Interviewer: The target is the glutamate synthase [NADPH] large chain from Rhodobacterales, possibly just one domain of it.

Target sequence: MLRQFVVMSQMQILLPPDIWMRKIFDAKAARDGTSVRRSLHDIDRIVGRARFFREITRRGYHAVENAGQVIIFCNNQPVTLLC

Starting antibody Fv: VH: EVQLVESGGGLVQPGGSLRLSCAASGFTFSSHDMNWVRQAPGKGLEWVGEIMYKSFSYTTHYAESVKGRFTISRDDSKNSLYLQMNSLKTEDTAVYYCARFVNDPPLLPNEDEWKDPWGQGTTVTVSS VL: DIVMTQTPLSLSVTPGQPASISCKSSQSLSLVPGFNPLNWVLQKPGQSPQRLIYEASNRDSGVPDRFSGSGSGTDFTLKISRVEAEDVGVYYCMQELGNVTFGQGTKLEIK

A model of the two together, with the target as the first chain:
Amino acid sequence: MLRQFVVMSQMQILLPPDIWMRKIFDAKAARDGTSVRRSLHDIDRIVGRARFFREITRRGYHAVENAGQVIIFCNNQPVTLLC
Amino acid sequence: EVQLVESGGGLVQPGGSLRLSCAASGFTFSSHDMNWVRQAPGKGLEWVGEIMYKSFSYTTHYAESVKGRFTISRDDSKNSLYLQMNSLKTEDTAVYYCARFVNDPPLLPNEDEWKDPWGQGTTVTVSS
Amino acid sequence: DIVMTQTPLSLSVTPGQPASISCKSSQSLSLVPGFNPLNWVLQKPGQSPQRLIYEASNRDSGVPDRFSGSGSGTDFTLKISRVEAEDVGVYYCMQELGNVTFGQGTKLEIK
């Protein structure tokens, strides 16, 4: 079970970085201007955080990180931390 | 050992075109994004644009001041970066540098691998 | 684009005295822990630019330890603890969060 999980994770690494990144922004939630969730570990491993957050910035989107998860708000509205 | 050498600068009239080249050596050119930066006489540095490498489909991005007029390309088999400049304006007069900007945080910096090399620059003068 | 504002634009320093250069970005560069895409670049007279500091506070190889970078969010500082004659030139802050942009530059001269 653990070894198969590791192999499945490695097969996900085979996806080309530009395709992986485009699939994020082609998701229905991204097209609808809501939010998309991804792990920071996958962002770093597949595309690199510098390139990823540059794309977010170019789109005028905002992102927040919590406990290794990144939530991307696919619109230009500011993000306010309520608590 | 890492080197970037620009060429192709010169005097050109407004509305004209010019193509700059940058020859790279001492690193794996095909695994790095490449950038153009310019500096007008007596002014500061201005980023012109970038081109990513093959894993990112050679995607390009441009400063708004040059978008639609300038095109960045590369030939990985020749370790070469290019800047095609069309519809040139007097405001495009500058020294043009090619540069490698390392995007990922280094785990352990190495003197050669983590330097951001800049070329010596090539001068473009756009004047009637 | 992210606007980078440097102060002062010109600085004249007696050798051996400290210098401090401020850089302010129009939006936060500190979106993710451990990611601070702010660099400092020096252009000495008649030379090409060279990076001094990456990720706000890390010195490049061969950069003397009298140079230090600090800051986060929108406010960044380059300090030189004791200015030497070889430090003359123009210092730029440079952000890489979005399309690369530079500050206006700070010219450092010896008094």

Designer: None of these binders has been made or tested, so every structure and binding effect is a prediction.

Interviewer: Numbering each chain sequentially, with H: and L: for the antibody and no prefix for the target, take H:E50F. H:Glu50 forms a salt bridge with Arg58. Is predicted binding lower or higher after the replacement?

Designer: Lower, so the starting design remains the parent. No reliable pose emerges, but the likely cost is the charge pair, which a neutral ring cannot supply.

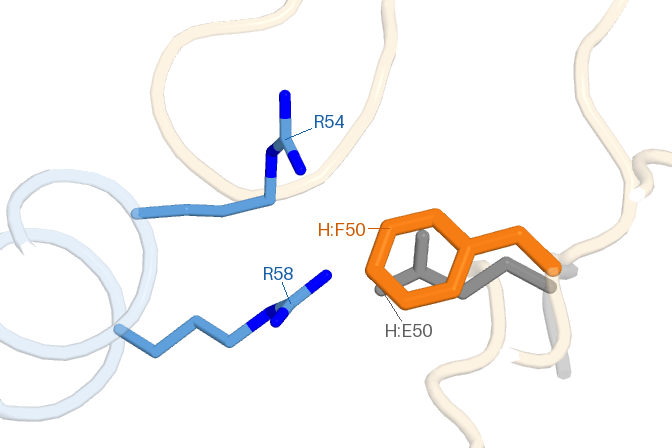
H:E50F overlaid on the parent's pose, with the old side chain gray, the new one orange, and the target's Arg54 and Arg58 blue. Only one of the repeated predictions is pictured each time, with dashes for its possible hydrogen bonds; the discussion ignores those that don't recur across predictions.

Interviewer: H:Asp33 pairs with Arg51, and H:Phe56 rests against Pro17, Val47 and Arg51. Would a design with H:D33Q and H:F56P be a stronger or a weaker candidate?

Designer: Far weaker, the prediction suggests, and its pose is uncertain. Glutamine removes a charge, while proline removes a broad packing surface and may bend CDR-H2. Either or both could be responsible.

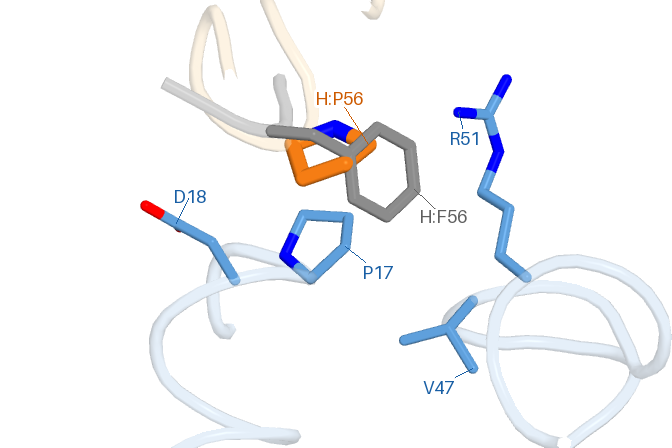
H:F56P overlaid on the parent's pose, beside Pro17, Asp18, Val47 and Arg51.

Interviewer: In CDR-L3, L:Glu96 hydrogen-bonds to Arg54 through its backbone. Tell me whether L:E96Y gains or loses affinity.

Designer: It gains predicted affinity and becomes the parent. The tyrosine lies against Ala50. H:Glu50 adds a salt bridge with Arg54, H:Phe56 reaches Asp18, and H:Asp104 bonds to the Arg49 backbone, although H:Asn103 loses its bond to Arg54. The ring may help by covering the small alanine and settling the neighboring loops.

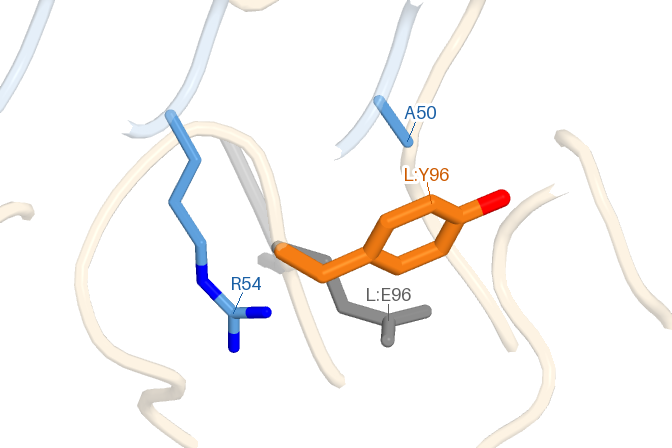
L:E96Y with Ala50 and Arg54.

Interviewer: H:His32, in CDR-H1, has no lasting contact with the target. Is H:H32F something I'd regret ordering, binding-wise?

Designer: Not really; predicted binding is about the same, and the parent stays. H:Met52 now leans on Arg51, but the phenylalanine finds no steady partner, which probably explains the indifference.

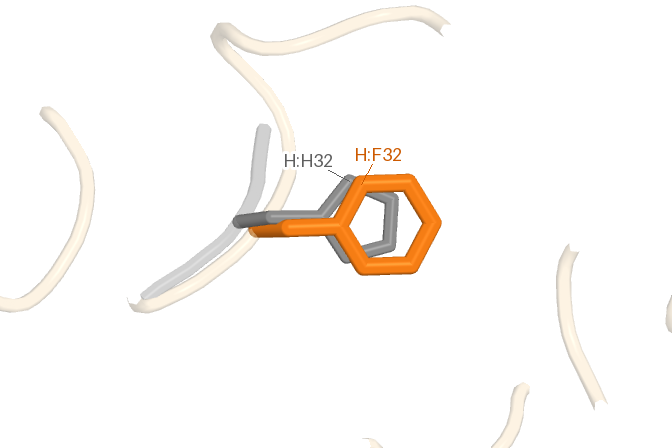
H:H32F, with no target residue near enough to draw.

Interviewer: H:Asp33 has its salt bridge with Arg51, while H:Asn103 only grazes Ala50 and Arg54. Is binding lower or higher after H:D33R with H:N103T?

Designer: Much lower in the prediction, with no dependable pose. An arginine facing Arg51 would plausibly turn attraction into repulsion. Both designs that replace H:Asp33 fare very badly, though each carries a second replacement that could share the blame.

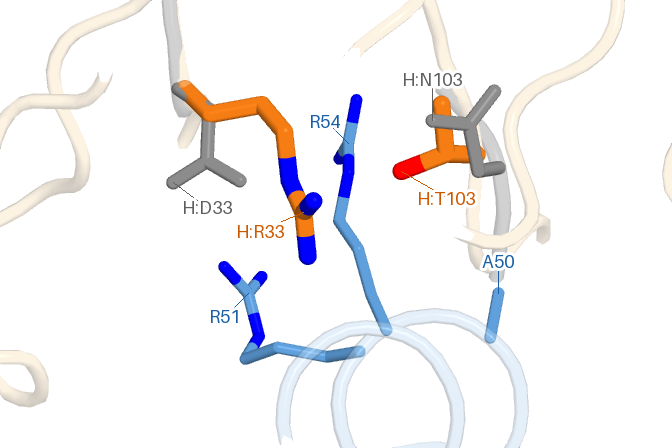
H:N103T and H:D33R overlaid on the parent's pose, near Ala50, Arg51 and Arg54.

Interviewer: H:Asp104, in CDR-H3, sits against Gly48 and Ala50 and hydrogen-bonds to the backbone of Arg49, Ala50 and Arg51. L:Tyr96 covers Ala50. Would H:D104N with L:Y96K make a stronger or a weaker candidate?

Designer: Weaker, as modelled. The asparagine just brushes Gly48, and the lysine bonds to Arg54 through its backbone. H:Asn103 gains contact with Ala50 and L:Leu97 with Phe53, while H:Phe56 leaves Asp18. A carboxylate suits the exposed backbone NH groups at the start of a helix, so losing it may hurt, but the tyrosine ring goes too.

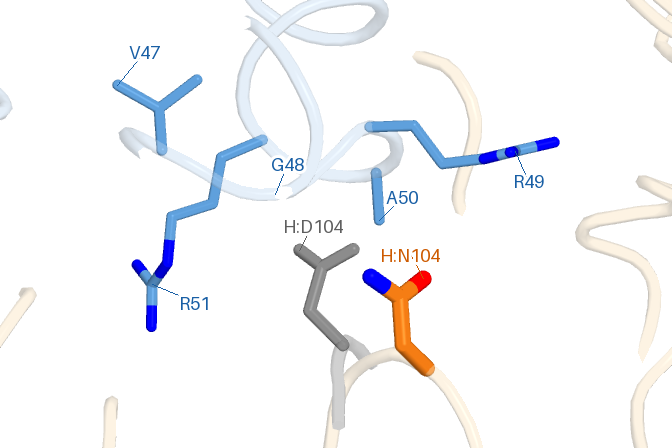
H:D104N beside the target stretch from Val47 to Arg51.

Interviewer: H:Met52, in CDR-H2, makes only glancing contact with Arg51 and Arg58. Tell me whether H:M52E gains or loses affinity.

Designer: It is predicted to gain affinity, and this design is the new parent. The glutamate forms a salt bridge with Arg51, and L:Leu97 settles against Thr57. An acid probably makes better use of this arginine-lined spot than a nonpolar chain does, giving Arg51 a partner alongside H:Asp33.

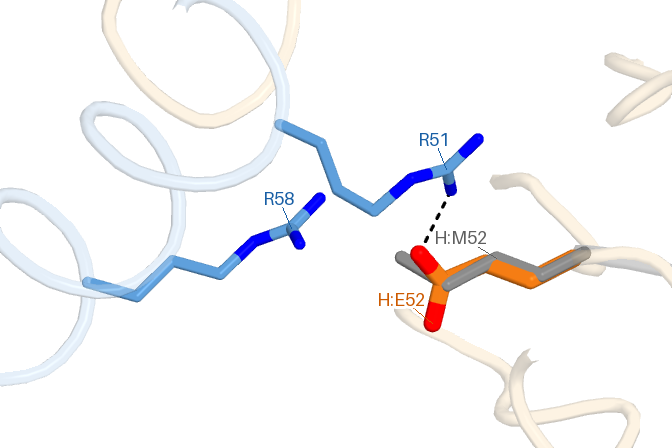
H:M52E with Arg51 and Arg58.

Interviewer: Further along that loop, H:Ser55 touches Pro17. Would I regret ordering H:S55P?

Designer: Not really; computed binding is essentially unchanged, so the parent keeps serine. Proline also touches Pro17, while a backbone hydrogen bond between L:Leu97 and Arg54 disappears. The contact with Pro17 apparently needs no hydroxyl.

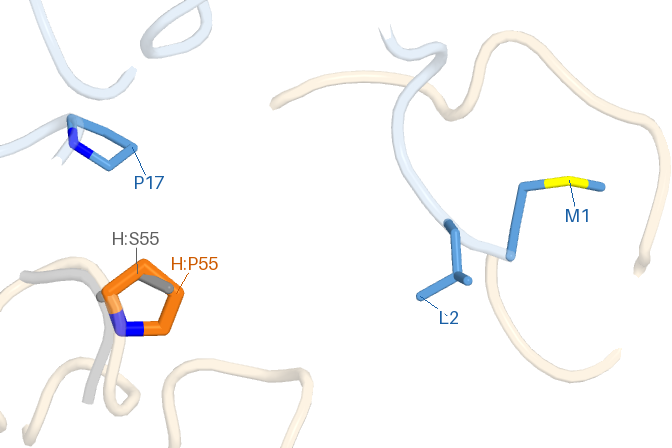
H:S55P with Met1, Leu2 and Pro17.

Interviewer: H:His32 still has no steady partner, and H:Asn103 skims Ala50 and Arg54. Is binding lower or higher after H:H32F with H:N103F?

Designer: Higher, by prediction, and both replacements pass into the parent. H:Phe103 packs against Arg54, while H:Phe32 makes no lasting contact. Since H:H32F alone changes little in an earlier parent, H:N103F is the likelier contributor, though it is never tried alone. An aromatic face can offer arginine a broad surface to lie on.

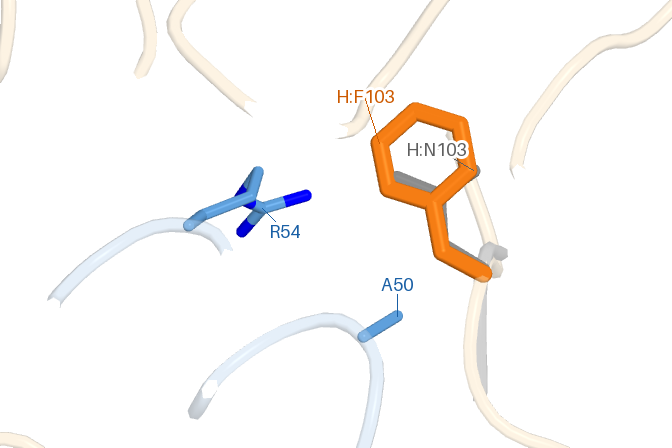
H:N103F with Ala50 and Arg54.

Interviewer: H:Tyr53 rests on Met1, and H:Asp104 holds the backbone from Arg49 to Arg51. Would H:Y53F with H:D104S be a stronger or a weaker candidate?

Designer: Weaker, it seems from the prediction. H:Phe53 only brushes Arg51, and H:Ser104 skims Gly48, Arg49 and Ala50 without those hydrogen bonds. The H:Glu50 bridge to Arg54 and the L:Leu97 packing against Thr57 also go. A short, neutral serine may hold the helix end poorly, but the missing tyrosine hydroxyl could matter as well.

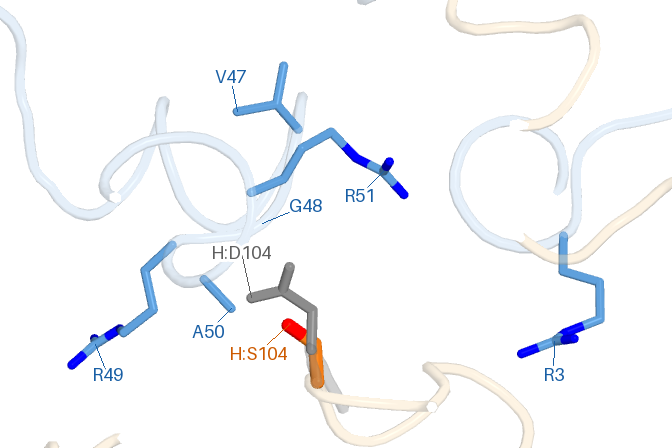
H:D104S with Arg3 and the stretch from Val47 to Arg51.

Interviewer: H:Ser57 hydrogen-bonds to Asp18, and H:Asp104 has the same backbone grip. Tell me whether H:S57T with H:D104N gains or loses affinity.

Designer: It loses predicted affinity. Threonine keeps the Asp18 bond, whereas asparagine touches Gly48 and retains the backbone bond only at Ala50. Again H:Glu50 loses its bridge to Arg54 and L:Leu97 its packing against Thr57. Every design replacing H:Asp104 falls behind, which points to the carboxylate without isolating it.

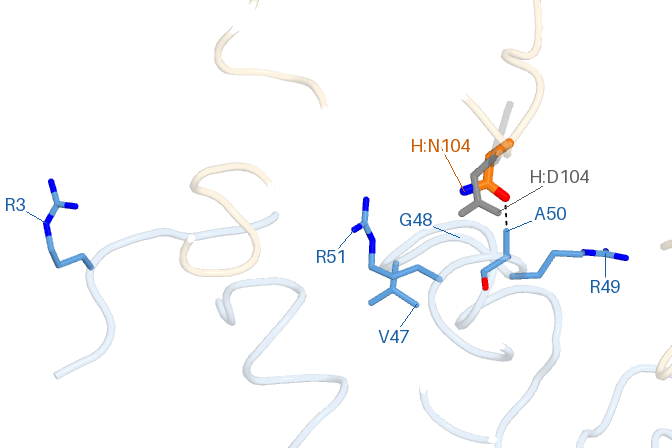
H:D104N with Arg3 and the stretch from Val47 to Arg51.

Interviewer: L:Leu97 lies against Thr57 and also bonds to it through its own backbone. Is L:L97M an order I'd regret?

Designer: Not really; expected binding is about level, and the parent stands. Methionine keeps the hydrogen bond but not the packing, and the L:Tyr96 backbone gains a bond to Arg54. Backbone bonds are available to many residue types, which may explain the tolerance.

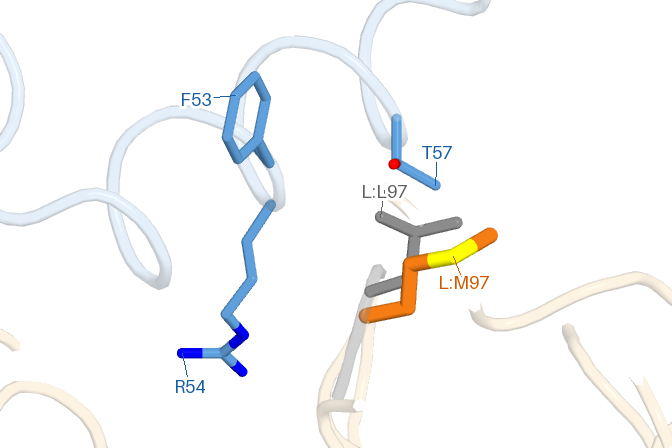
L:L97M with Phe53, Arg54 and Thr57.

Interviewer: Back to H:Ser55 and its contact with Pro17. Is binding lower or higher after H:S55D?

Designer: Neither; it is computed to be essentially the same. The aspartate gives up Pro17 and scarcely reaches Asp18, while the L:Tyr96 backbone bonds to Arg54. This acid finds no arginine partner, so extra negative charge alone does not appear to help.

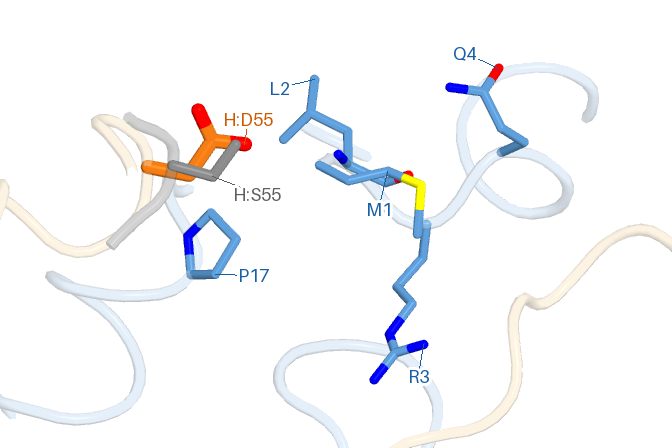
H:S55D with Pro17 and the stretch from Met1 to Gln4.

Interviewer: The parent still has L:Leu97 packing against Thr57 and bonding to it. Would L:L97F be a stronger or a weaker candidate?

Designer: Neither; it seems equivalent in the prediction. Phenylalanine preserves both contacts, and the bond from the L:Tyr96 backbone to Arg54 appears again. The larger ring seems to do nothing that leucine does not already do.

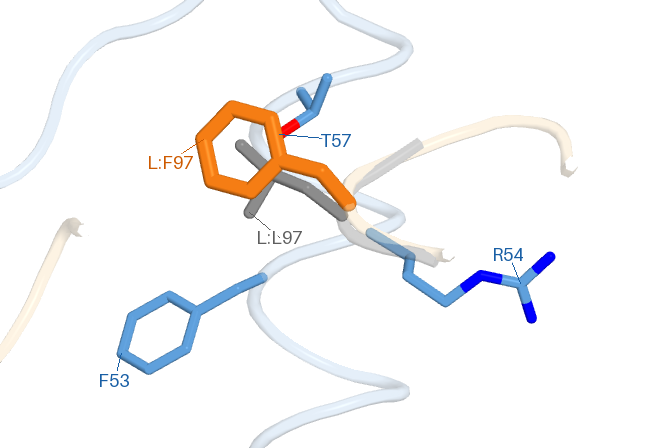
L:L97F with Phe53, Arg54 and Thr57.

Interviewer: In CDR-H3, H:Phe103 lies on Arg54, and H:Pro106 has no steady contact. Tell me whether H:F103Y with H:P106V gains or loses affinity.

Designer: It is predicted to lose affinity. Tyrosine contacts Ala50 and Arg54, valine grazes Asp44, and H:Leu107 meets Arg45, while L:Leu97 stops packing against Thr57. These contacts do not clearly explain the drop. Removing proline might loosen the loop, or the added hydroxyl might fit poorly.

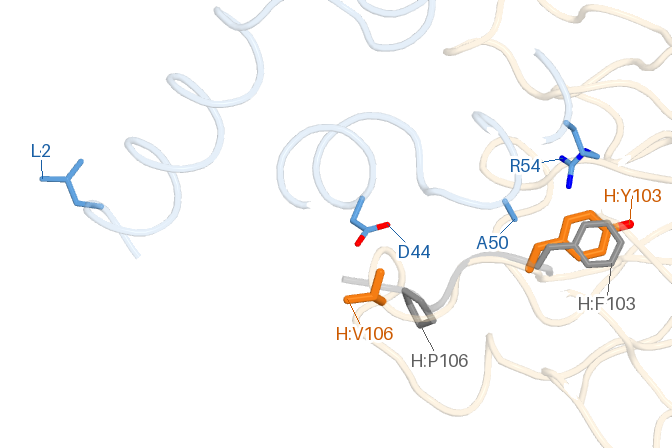
H:F103Y and H:P106V with Leu2, Asp44, Ala50 and Arg54.

Interviewer: L:Leu31, in CDR-L1, sits against Phe53. Would I regret ordering L:L31F?

Designer: Not really; modelled binding hardly moves, and leucine stays. The ring keeps the Phe53 contact, so either hydrophobic side chain seems adequate. H:Phe32 also reaches Leu2 and H:Tyr53 bonds to the Arg3 backbone, without evident benefit.

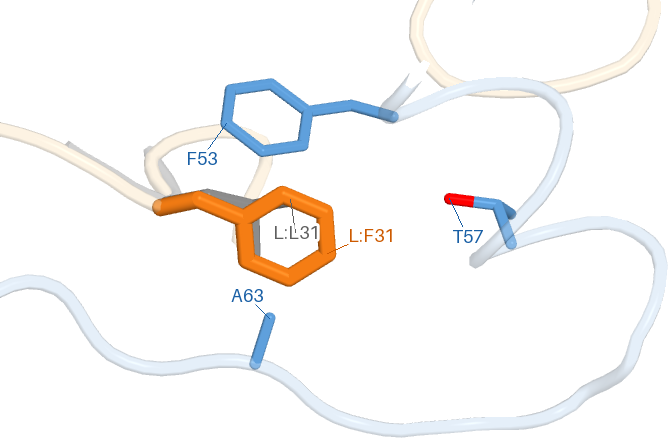
L:L31F with Phe53, Thr57 and Ala63.

Interviewer: With H:Ser57 bonded to Asp18 and L:Leu31 on Phe53, is binding lower or higher after H:S57R plus L:L31F?

Designer: Neither; the prediction is about the same, so the parent is kept. Arginine packs against Asp18 and forms a salt bridge with it, phenylalanine stays on Phe53, and the L:Tyr96 backbone bonds to Arg54. The bridge may only repay the cost of ordering a long side chain and stripping its water.

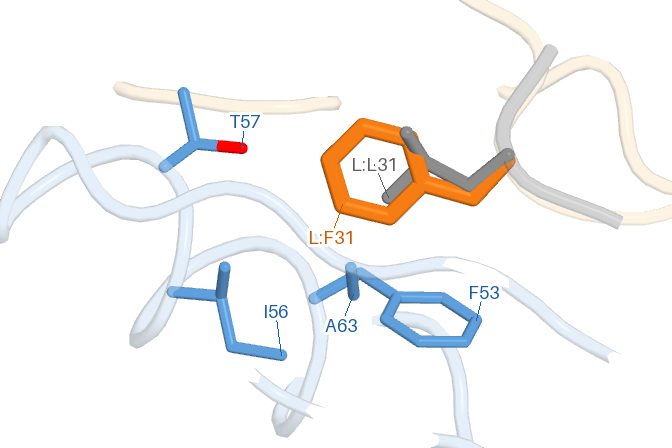
L:L31F with Phe53, Ile56, Thr57 and Ala63.

Interviewer: H:Ser55 still touches Pro17 in the parent. Would H:S55R be a stronger or a weaker candidate?

Designer: Neither; it is predicted to be equivalent and is not carried forward. Arginine keeps the Pro17 contact, L:Val32 gains Leu40, and L:Leu97 loses its packing against Thr57. With serine, proline, aspartate and arginine all comparable, this position looks permissive.

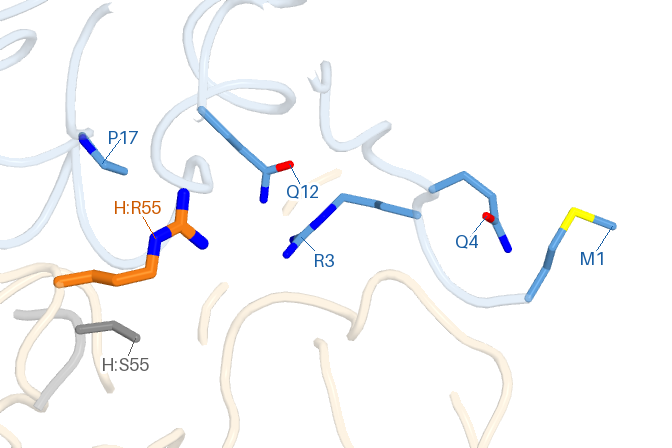
H:S55R with Met1, Arg3, Gln4, Gln12 and Pro17.

Interviewer: Which design comes out best overall?

Designer: The one carrying L:E96Y, H:M52E, H:H32F and H:N103F. Its predicted binding is far better than the starting design's, with moderate confidence in the modelled interface.

Its sequence: VH: EVQLVESGGGLVQPGGSLRLSCAASGFTFSSFDMNWVRQAPGKGLEWVGEIEYKSFSYTTHYAESVKGRFTISRDDSKNSLYLQMNSLKTEDTAVYYCARFVFDPPLLPNEDEWKDPWGQGTTVTVSS VL: DIVMTQTPLSLSVTPGQPASISCKSSQSLSLVPGFNPLNWVLQKPGQSPQRLIYEASNRDSGVPDRFSGSGSGTDFTLKISRVEAEDVGVYYCMQYLGNVTFGQGTKLEIK

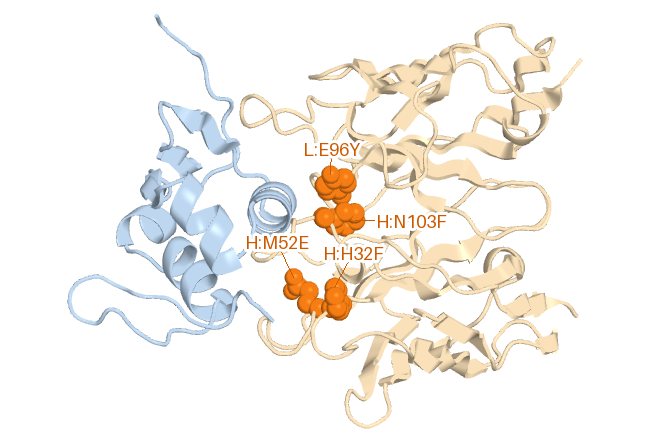
The whole final complex, with the target pale blue, the binder pale orange, and side chains that differ from the start as orange spheres.

Interviewer: What does this target want from a binder?

Designer: The predictions favor acids placed directly against its arginine-rich helix: H:Asp33 and H:Glu52 at Arg51, and H:Glu50 at Arg54 and Arg58. They also favor H:Asp104 at the backbone from Arg49 to Arg51, though the evidence for both aspartates comes from paired replacements.

Around those charges they favor aromatic packing, with L:Tyr96 on Ala50, H:Phe103 on Arg54, and H:Phe56 across Pro17, Asp18, Val47 and Arg51. Hydrophobic CDR-L1 residues cover Phe53. There is latitude at H:Ser55, L:Leu31 and L:Leu97, where the alternatives tried make little difference.

They argue against replacing the key acids with neutral or positive side chains, and suggest caution about adding proline at H:Phe56 or removing it at H:Pro106.